# Shaping a minibinder against fission yeast protein C757.05c

The target is C757.05c, a peptidase M20 domain-containing protein from Schizosaccharomyces pombe. The site consists mainly of a loop bearing both acidic and basic side chains, together with a neighbouring helix that mixes acidic and hydrophobic ones.

Target sequence: GPLNFGYLSWGQHSILEQDSVQLISHQSLLPAGDNLISLHKSLVEIESLGGNEVNVSDFLKSYLESKGLTVELQRVSSNPTVRDNVYAYLGSQRNTKVVLTSHIDTVNPFLPYYIEGDKIHGRGSCDAKSSVAAQIFAMLELMSEGKVQEGDLSLLFVVGEEIDGIGMKTVANKLNADWEVAIFGEPTENKLGVGHKGNFRFDVYAHGKACHSGYPQEGFSAIEFLLRQCVKLMDTDLPKSKLLGPSTINIGTIEGGAAANILAAEAKAEVFIRVAEDIETIRDIAEDLFDTEHSEIKVIQYSPPQYLDYDIPGMDTVVLAYATDIPYLSDRKMKIYLFGPGSIREAHGPNEYVTFSQLFEGLNGYKRMVMYNLR

Starting sequence of the 114-residue minibinder: DEVEITVTYNGETYTYYFWTPRGGIHFILILLYRIARRGAKEVTITVTSEDPEALELLAEAIKAALELLGYKSVEITVEGNKVTITAKEGLPSPEELKKALHEALELIEKLEKE

Folding the sequences together gives this model.
């Protein structure tokens, strides 16, 4: 039988409210197990590794239509497989005040669903199918309680977050729906994310002219040049954010040269800057130091910091170390929140799980956030 | 200890925080170079710090750098722990801006030693 969580019983309350919402036009059957936990199980059992999301998209379309929602599949790509985002809302009003959004792809490898004590294991059980399930039930419960109507709330589930971001990029460019508030689901331990630092990663290739070290005037040391420029970078005080903390510079590797008695003809460094503020000016600094007649830069990663809304009373906050799809929508004039069940520390690992209490607390958190923003 | 620097141009204001009064000089000069390269005719910089000697030195250094970057009218106003530098009539030549940036960095190092 189902696991007993003492005083809190998800199945009894949710089933009754689903019956009241579904009574009129879309009531075909209401299964005894159609609840937050059974939806979460269905989602986790459908493999949706990045690039292979079609089965979970098709499941969500059918499920959400059975709940009386209008559902659009947004084609993102067809090669090598069909990849569709899922957008759902009440009636015909595609623009809504609030959108709840999460991604439906998972990282590699697939891990099977199973329950152990209070933990629900499986690939995506935490990141981010816990948020998907909780967001869906937040909407369904608010509908059954009569607290949301056409134009209030929509659901947006995207592909590709863990690999290329193509799902949310396609939303930003082509979905043509307007929202005043977006609530993104990611593992935040059911705390409001206040933001995350940006990532600026680049390689530097320095070039010199080899010669015998006893006659250095005949050459140019790539190593000496690179070392001097790296010291200048490290001596640069980068701005800090009161919210996100300091920017940090890490010269992760440095290499070059052939032998002690030869000026180095080539040198390389790999640099990673965690950006708190103004990634554009930080890049200009890097280019000033390293894009010269003696060296060049290859940008590997360039992602600005993200600031978020966290104005909901009584909810704890957290600064996040990981990046999200949020930047694809950051140019829009809307409030953006980040919130979801579970811990990122477990999410990409070999023992991914979410707990029953985290799921129910997440459901209640999404309902609270939606109602706060509809007032 | 901390320095707050605000930069205003084209109707927008950007605020930066640094650990020490001297800490953000390279960053701010690169920012001003970018502003000048983009053709901004007017820029205002406000420096806030509890170190009055550092404020005076930074104000003169930033003024000198803005003049090298091609701003014809650069004024300094001091109010307590805050210094405002206003630069107007910027007509920088794109071909010479990189040279001006490096001359400004060198000039600021000399001013800090005096």
């Amino acid at each position: 039988g189902p696991l007993n969580f003492g005083y809190l019983s998800w199945g009894q309350h949710s089933i009754l409210e689903q019956d009241s919402v579904q009574l009129i036009s879309h009531q075909s059957l209401l299964p005894a197990g159609d609840n937050l936990i059974s939806l979460h199980k269905s989602l986790v059992e459908i493999e949706s590794l990045g690039g292979n999301e079609v089965n979970v998209s098709d499941f969500l379309k059918s499920y959400l239509e059975s709940k009386g929602l209008t559902v659009e599949l947004q084609r993102v790509s067809s090669n090598p497989t069909v990849r569709d985002n899922v957008y759902a809302y009440l009636g015909s009003q595609r623009n809504t005040k609030v959108v709840l959004t999460s991604h439906i792809d998972t990282v590699n490898p697939f891990l099977p669903y199973y329950i152990e004590g209070d933990k629900i294991h499986g690939r995506g059980s935490c990141d981010a199918k816990s948020s998907v399930a909780a967001q869906i039930f937040a909407m369904l419960e608010l509908m059954s309680e009569g607290k949301v109507q056409e134009g209030d709330l929509s659901l947006l589930f995207v592909v590709g977050e863990e690999i290329d971001g193509i799902g949310m990029k396609t939303v930003a460019n082509k979905l043509n729906a307007d929202w005043e508030v977006a609530i993104f689901g990611e593992p935040t331990e059911n705390k409001l994310g206040v933001g995350h630092k940006g990532n600026f990663r680049f390689d530097v290739y320095a070039h010199g002219k080899a010669c015998h070290s006893g006659y250095p005037q005949e050459g140019f040391s790539a190593i000496e040049f690179l070392l001097r420029q790296c010291v200048k970078l490290m001596d640069t005080d980068l701005p800090k954010s009161k919210l996100l903390g300091p920017s940090t510079i890490n010269i992760g590797t440095i290499e070059g040269g052939a032998a002690a008695n030869i000026l180095a003809a080539e040198a390389k460094a790999e640099v990673f800057i965690r950006v708190a503020e103004d990634i554009e000016t930080i890049r200009d600094i890097a280019e000033d130091l390293f894009d010269t007649e003696h060296s060049e830069i290859k940008v590997i990663q360039y992602s600005p910091p993200q600031y978020l809304d966290y104005d909901i009373p009584g909810m704890d906050t957290v600064v996040l170390a990981y990046a999200t799809d949020i930047p694809y929508l950051s140019d829009r004039k809307m409030k953006i929140y980040l919130f979801g069940p579970g811990s990122i520390r477990e999410a990409h690992g070999p023992n991914e799980y979410v707990t029953f209490s985290q799921l129910f607390e997440g459901l209640n958190g999404y309902k609270r956030m939606v109602m706060y923003n509809l007032r | 200890d901390e320095v707050e620097i605000t930069v205003t141009y084209n109707g927008e204001t950007y605020t930066y925080y640094f650990w020490t009064p001297r800490g953000g000089i390279h960053f701010i000069l690169i920012l001003l170079y970018r502003i000048a390269r983009r053709g901004a005719k007017e820029v205002t910089i406000t420096v806030t710090s509890e170190d009055p000697e550092a404020l005076e030195l930074l104000a003169e250094a930033i003024k000198a750098a803005l003049e090298l970057l091609g701003y014809k009218s650069v004024e300094i106003t001091v109010e307590g722990n805050k210094v405002t530098i206003t630069a107007k009539e910027g007509l920088p030549s794109p071909e010479e801006l990189k040279k001006a940036l490096h001359e400004a960095l060198e000039l600021i190092e000399k001013l800090e030693k005096e």

All structures and binding effects here, however plausible, are computed rather than measured.

In the starting model, the binder's second strand (Y16 to F18) lies along the target loop around D237 to K240. The binder's first helix sets F27 and I30 against target T281 and I285, while its R34 and R38 pair with nearby acids. Each variant is built on and compared with the baseline, meaning the best design so far.

## The turn into the first helix

Following T20L, the binder is predicted to hold the target about as tightly as the starting baseline. Threonine at this loop position only grazes target D237, and leucine does no more, so the added hydrocarbon finds little to cover. The salt bridge from binder R34 to target E280 also drops out. T20 stays.

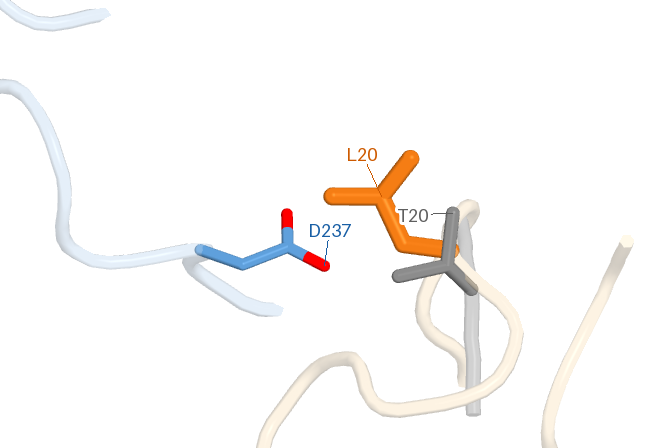
T20L beside target D237, with the old side chain in gray, the new one in orange and the target residue in blue. Throughout, dashed lines are the polar contacts of just the one model drawn; the description keeps to bonds found in a majority of the models.

Predicted affinity after G24A, early in the first helix, is probably reduced. Alanine, like glycine, scarcely reaches target D237. Binder T20 gains packing and a backbone hydrogen bond with D237, while binder E2 loses its packing against target K240. These mixed changes offer no clear explanation, and the mutation is set aside.

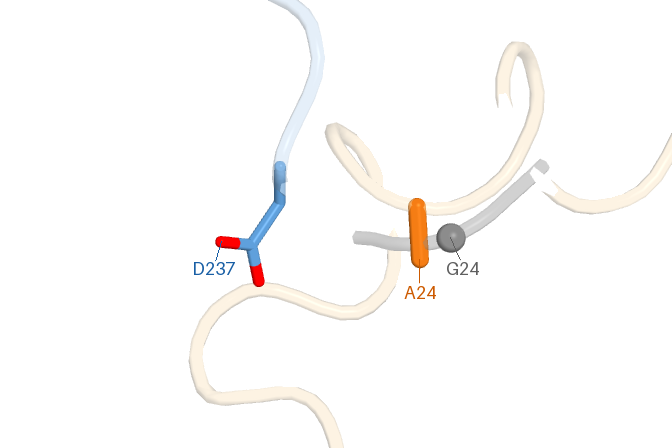
G24A in the binder, shown with target D237.

With G24N, computed binding comes out about equal to the baseline. Asparagine reaches further than glycine, forming a hydrogen bond to the backbone of target D235 and resting against T236 and D237. Binder T20 gains its bond to D237, but binder H26 switches its hydrogen bond from target T236 to D288, and binder R34 loses its bridge to E280. Gains and losses may cancel, and the baseline stands.

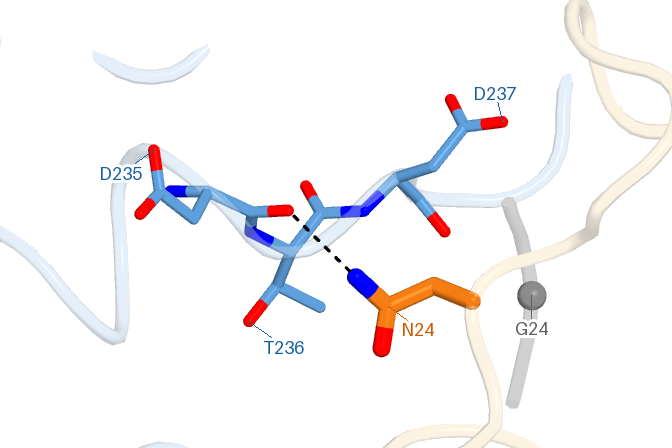
G24N with target D235, T236 and D237.

Following G24S, the binder is expected to bind more tightly. Serine itself makes only marginal contact with target D237. Binder T20 again gains the backbone hydrogen bond, and binder R34 gains packing with target D284 while losing its bridge to D278. Both gains also appear with alanine, so the contacts do not explain serine's advantage. S24 joins the baseline.

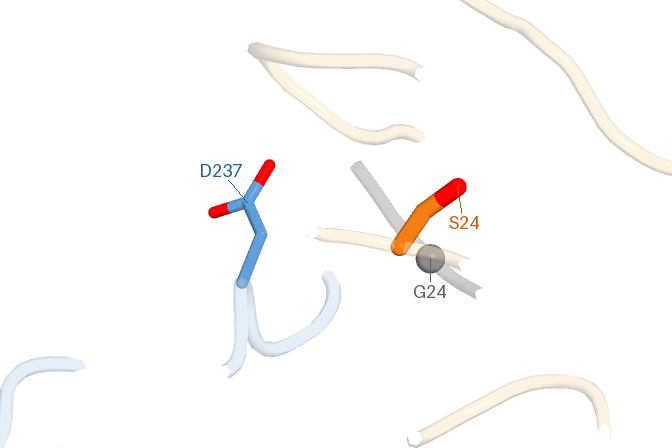
G24S next to target D237.

## Backbone pairing with the target loop

Modelled affinity after Y17W, in the second strand, is reduced. Both residues pair backbone to backbone with target K240 and lie against K240 and K242, but tryptophan lacks the hydrogen bond that tyrosine makes to K242 in this baseline. Binder Y16 also loses contact with target E277. The larger ring appears to offer nothing that repays these losses, so Y17 is retained.

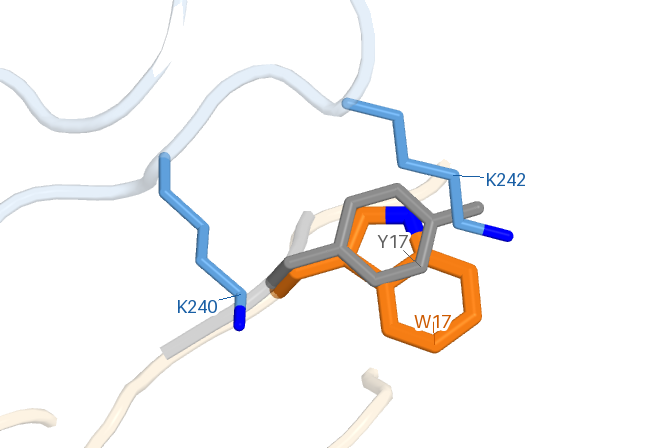
Y17W with target lysines K240 and K242.

With G23M, at the start of the first helix, predicted binding is weaker than for the baseline. Methionine preserves glycine's main-chain hydrogen bond with target D237 and adds packing against D235 and D237. A hydrophobic side chain is probably a poor partner for these aspartates, which prefer water or polar groups. Binder H26 also shifts its hydrogen bond from target T236 to D288, and binder H102 loses its own to D288. The mutation is dropped.

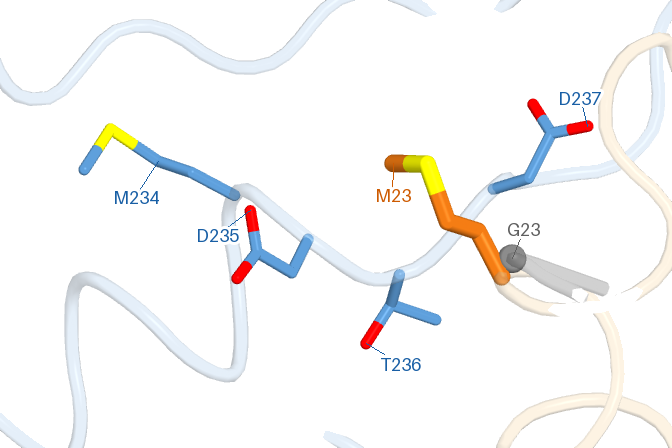
G23M alongside target residues M234 to D237.

Following G23K, the binder is predicted to bind slightly more tightly. Lysine keeps the same main-chain bond and touches the same target aspartates as methionine, while binder W19 loses contact with target P246. No salt bridge is modelled for the lysine, but its positive charge plausibly suits this acidic patch. Similar contacts can thus have different value depending on their chemistry. K23 is carried forward.

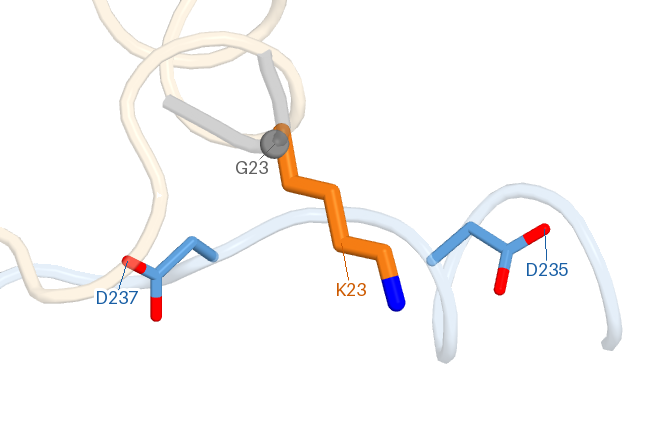
G23K with target aspartates D235 and D237.

## The face against the target helix

Computed affinity after H26W, in the first helix, is reduced. Histidine forms a hydrogen bond to target T236 and touches L289, whereas tryptophan covers T236, I285 and L289 without a hydrogen bond. Binder K23 also loses its packing against both aspartates, and binder Y16 its contact with target E277. The bulky ring may cost more in polar bonding and local fit than it adds in covered surface. It is not kept.

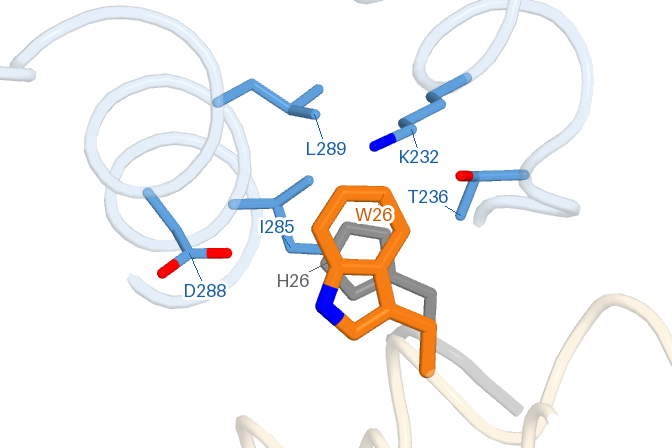
H26W among target K232, T236, I285, D288 and L289.

With H26Y, modelled binding comes out stronger than for the baseline. Tyrosine gives up histidine's bond to target T236 and covers the same residues as tryptophan, but it also forms a hydrogen bond to target D288. Ring packing combined with a polar tip probably suits this spot, where hydrophobic surface borders an acid. Among the changes elsewhere, binder R34 regains its bridge to target D278. Y26 enters the baseline.

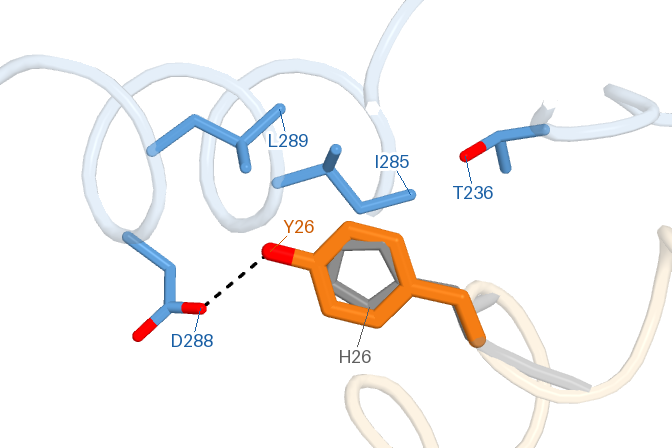
H26Y with target T236, I285, D288 and L289.

Following Y17Q in the strand and F27H in the first helix, the binder is expected to bind far less tightly. Glutamine retains the backbone pairing with target K240 and the packing against K240 and K242. Histidine, like phenylalanine, sits among target P239, D278, T281 and I285, and it adds a hydrogen bond to D278. However, binder Y16 loses its own bond to D278 and its contact with P239. Burying a polar ring in this partly hydrophobic hollow may be costly, though the effects of the two mutations cannot be separated. Neither is kept.

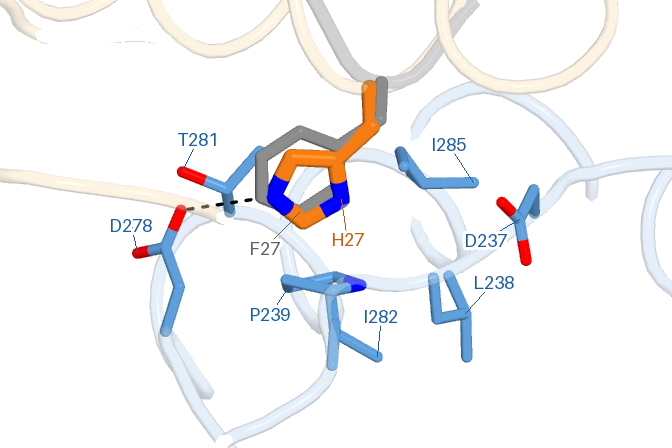
F27H with surrounding target residues, including P239, D278, T281 and I285.

Predicted affinity after F27N together with H102T, in the third helix, is greatly reduced. In the baseline, F27 lies between the target's loop and helix, while H102 only brushes target D288. The variant cannot be placed reliably on the target, so its contacts cannot be interpreted. Loss of the phenyl ring is the likelier cause, although it is not tested alone. The baseline is unchanged.

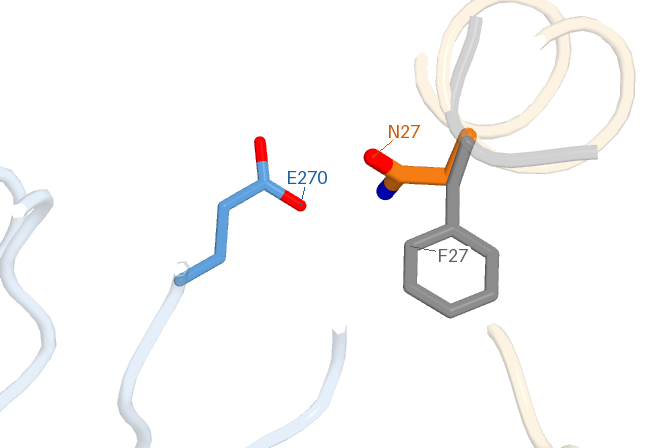
F27N with target E270, the previous binder being superimposed on the variant's pose.

## The charged rim

With W19Y in the loop after the strand and H102Q in the third helix, computed binding is about level with the baseline. Tyrosine keeps tryptophan's backbone hydrogen bond to target D237 and its packing against K240, and adds contact with P246. Glutamine, like histidine, hardly engages target D288. Both positions seem to do much the same job as before, and the pair is not adopted.

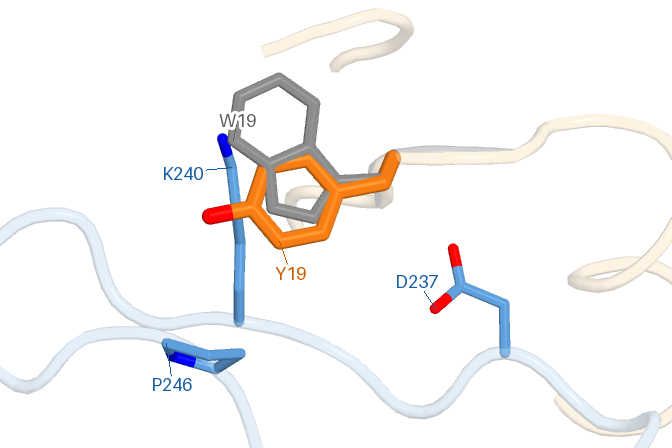
W19Y with target D237, K240 and P246.

Following W19E and H102R, the binder is predicted to hold the target slightly more tightly. Glutamate preserves the backbone bond to target D237 and replaces ring packing against K240 with a salt bridge. Arginine turns a glancing contact with target D288 into another salt bridge. Charge matching plausibly explains the gain, which may be small because water competes for exposed charges. Neither mutation can be credited alone, and both join the baseline.

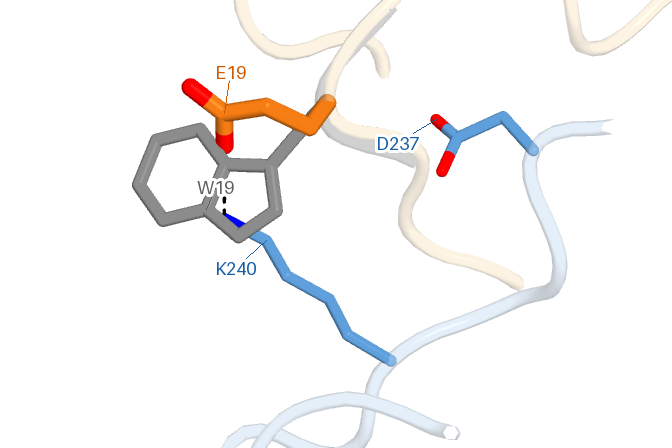
W19E with target D237 and K240.

Modelled affinity after Y17K in the strand and K23Y in the first helix is sharply reduced. Both positions keep their main-chain hydrogen bonds, but K17 loses tyrosine's packing against target K242, and Y23 loses lysine's against target D237. Binder D1 replaces E2 as a partner for target K240, and binder R34 loses its bridge to E280. The variant puts a positive charge beside two target lysines and removes one from an acidic patch, so either mutation or both may be responsible. Neither is retained.

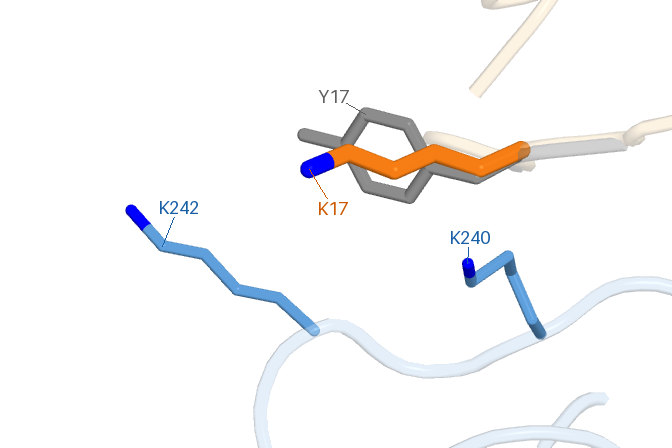
Y17K with target K240 and K242.

## The interface as a whole

The best design combines W19E, G23K, G24S, H26Y and H102R. It is predicted to bind far more tightly than the starting design, and its interface is modelled with confidence.

Final sequence: DEVEITVTYNGETYTYYFETPRKSIYFILILLYRIARRGAKEVTITVTSEDPEALELLAEAIKAALELLGYKSVEITVEGNKVTITAKEGLPSPEELKKALREALELIEKLEKE

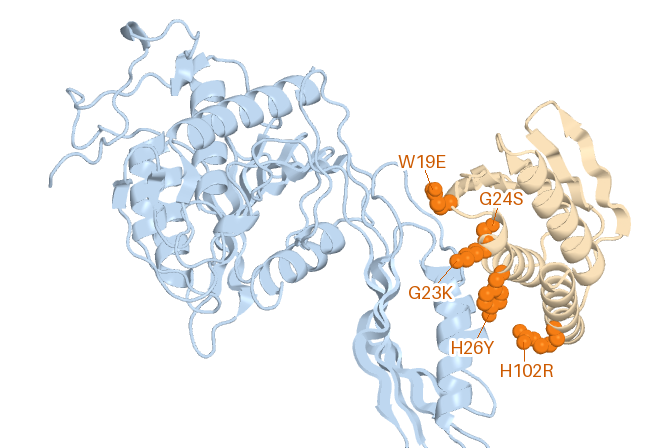
The whole final complex, with the target in pale blue, the binder in pale orange and the side chains that differ from the start as orange spheres.

The predictions favor a binder whose Y16, Y17 and F18 run along the target loop, with backbone bonds to target K240 and D237, and whose Y26, F27 and I30 cover the surface around target I285. Position 26 does best with a ring that both packs and forms a hydrogen bond, and position 27 appears to need a hydrophobic ring. Serine is preferred at position 24, for reasons the contacts leave open.

Around this core, the models favor complementary charges: binder E2 and E19 toward target K240, and binder K23, R34, R38 and R102 toward the target's acids. They disfavor tryptophan at positions 17 and 26, methionine at 23 and probably alanine at 24. On the less direct evidence of paired mutations, they also argue against polar residues at 27, glutamine or lysine at 17, and tyrosine at 23.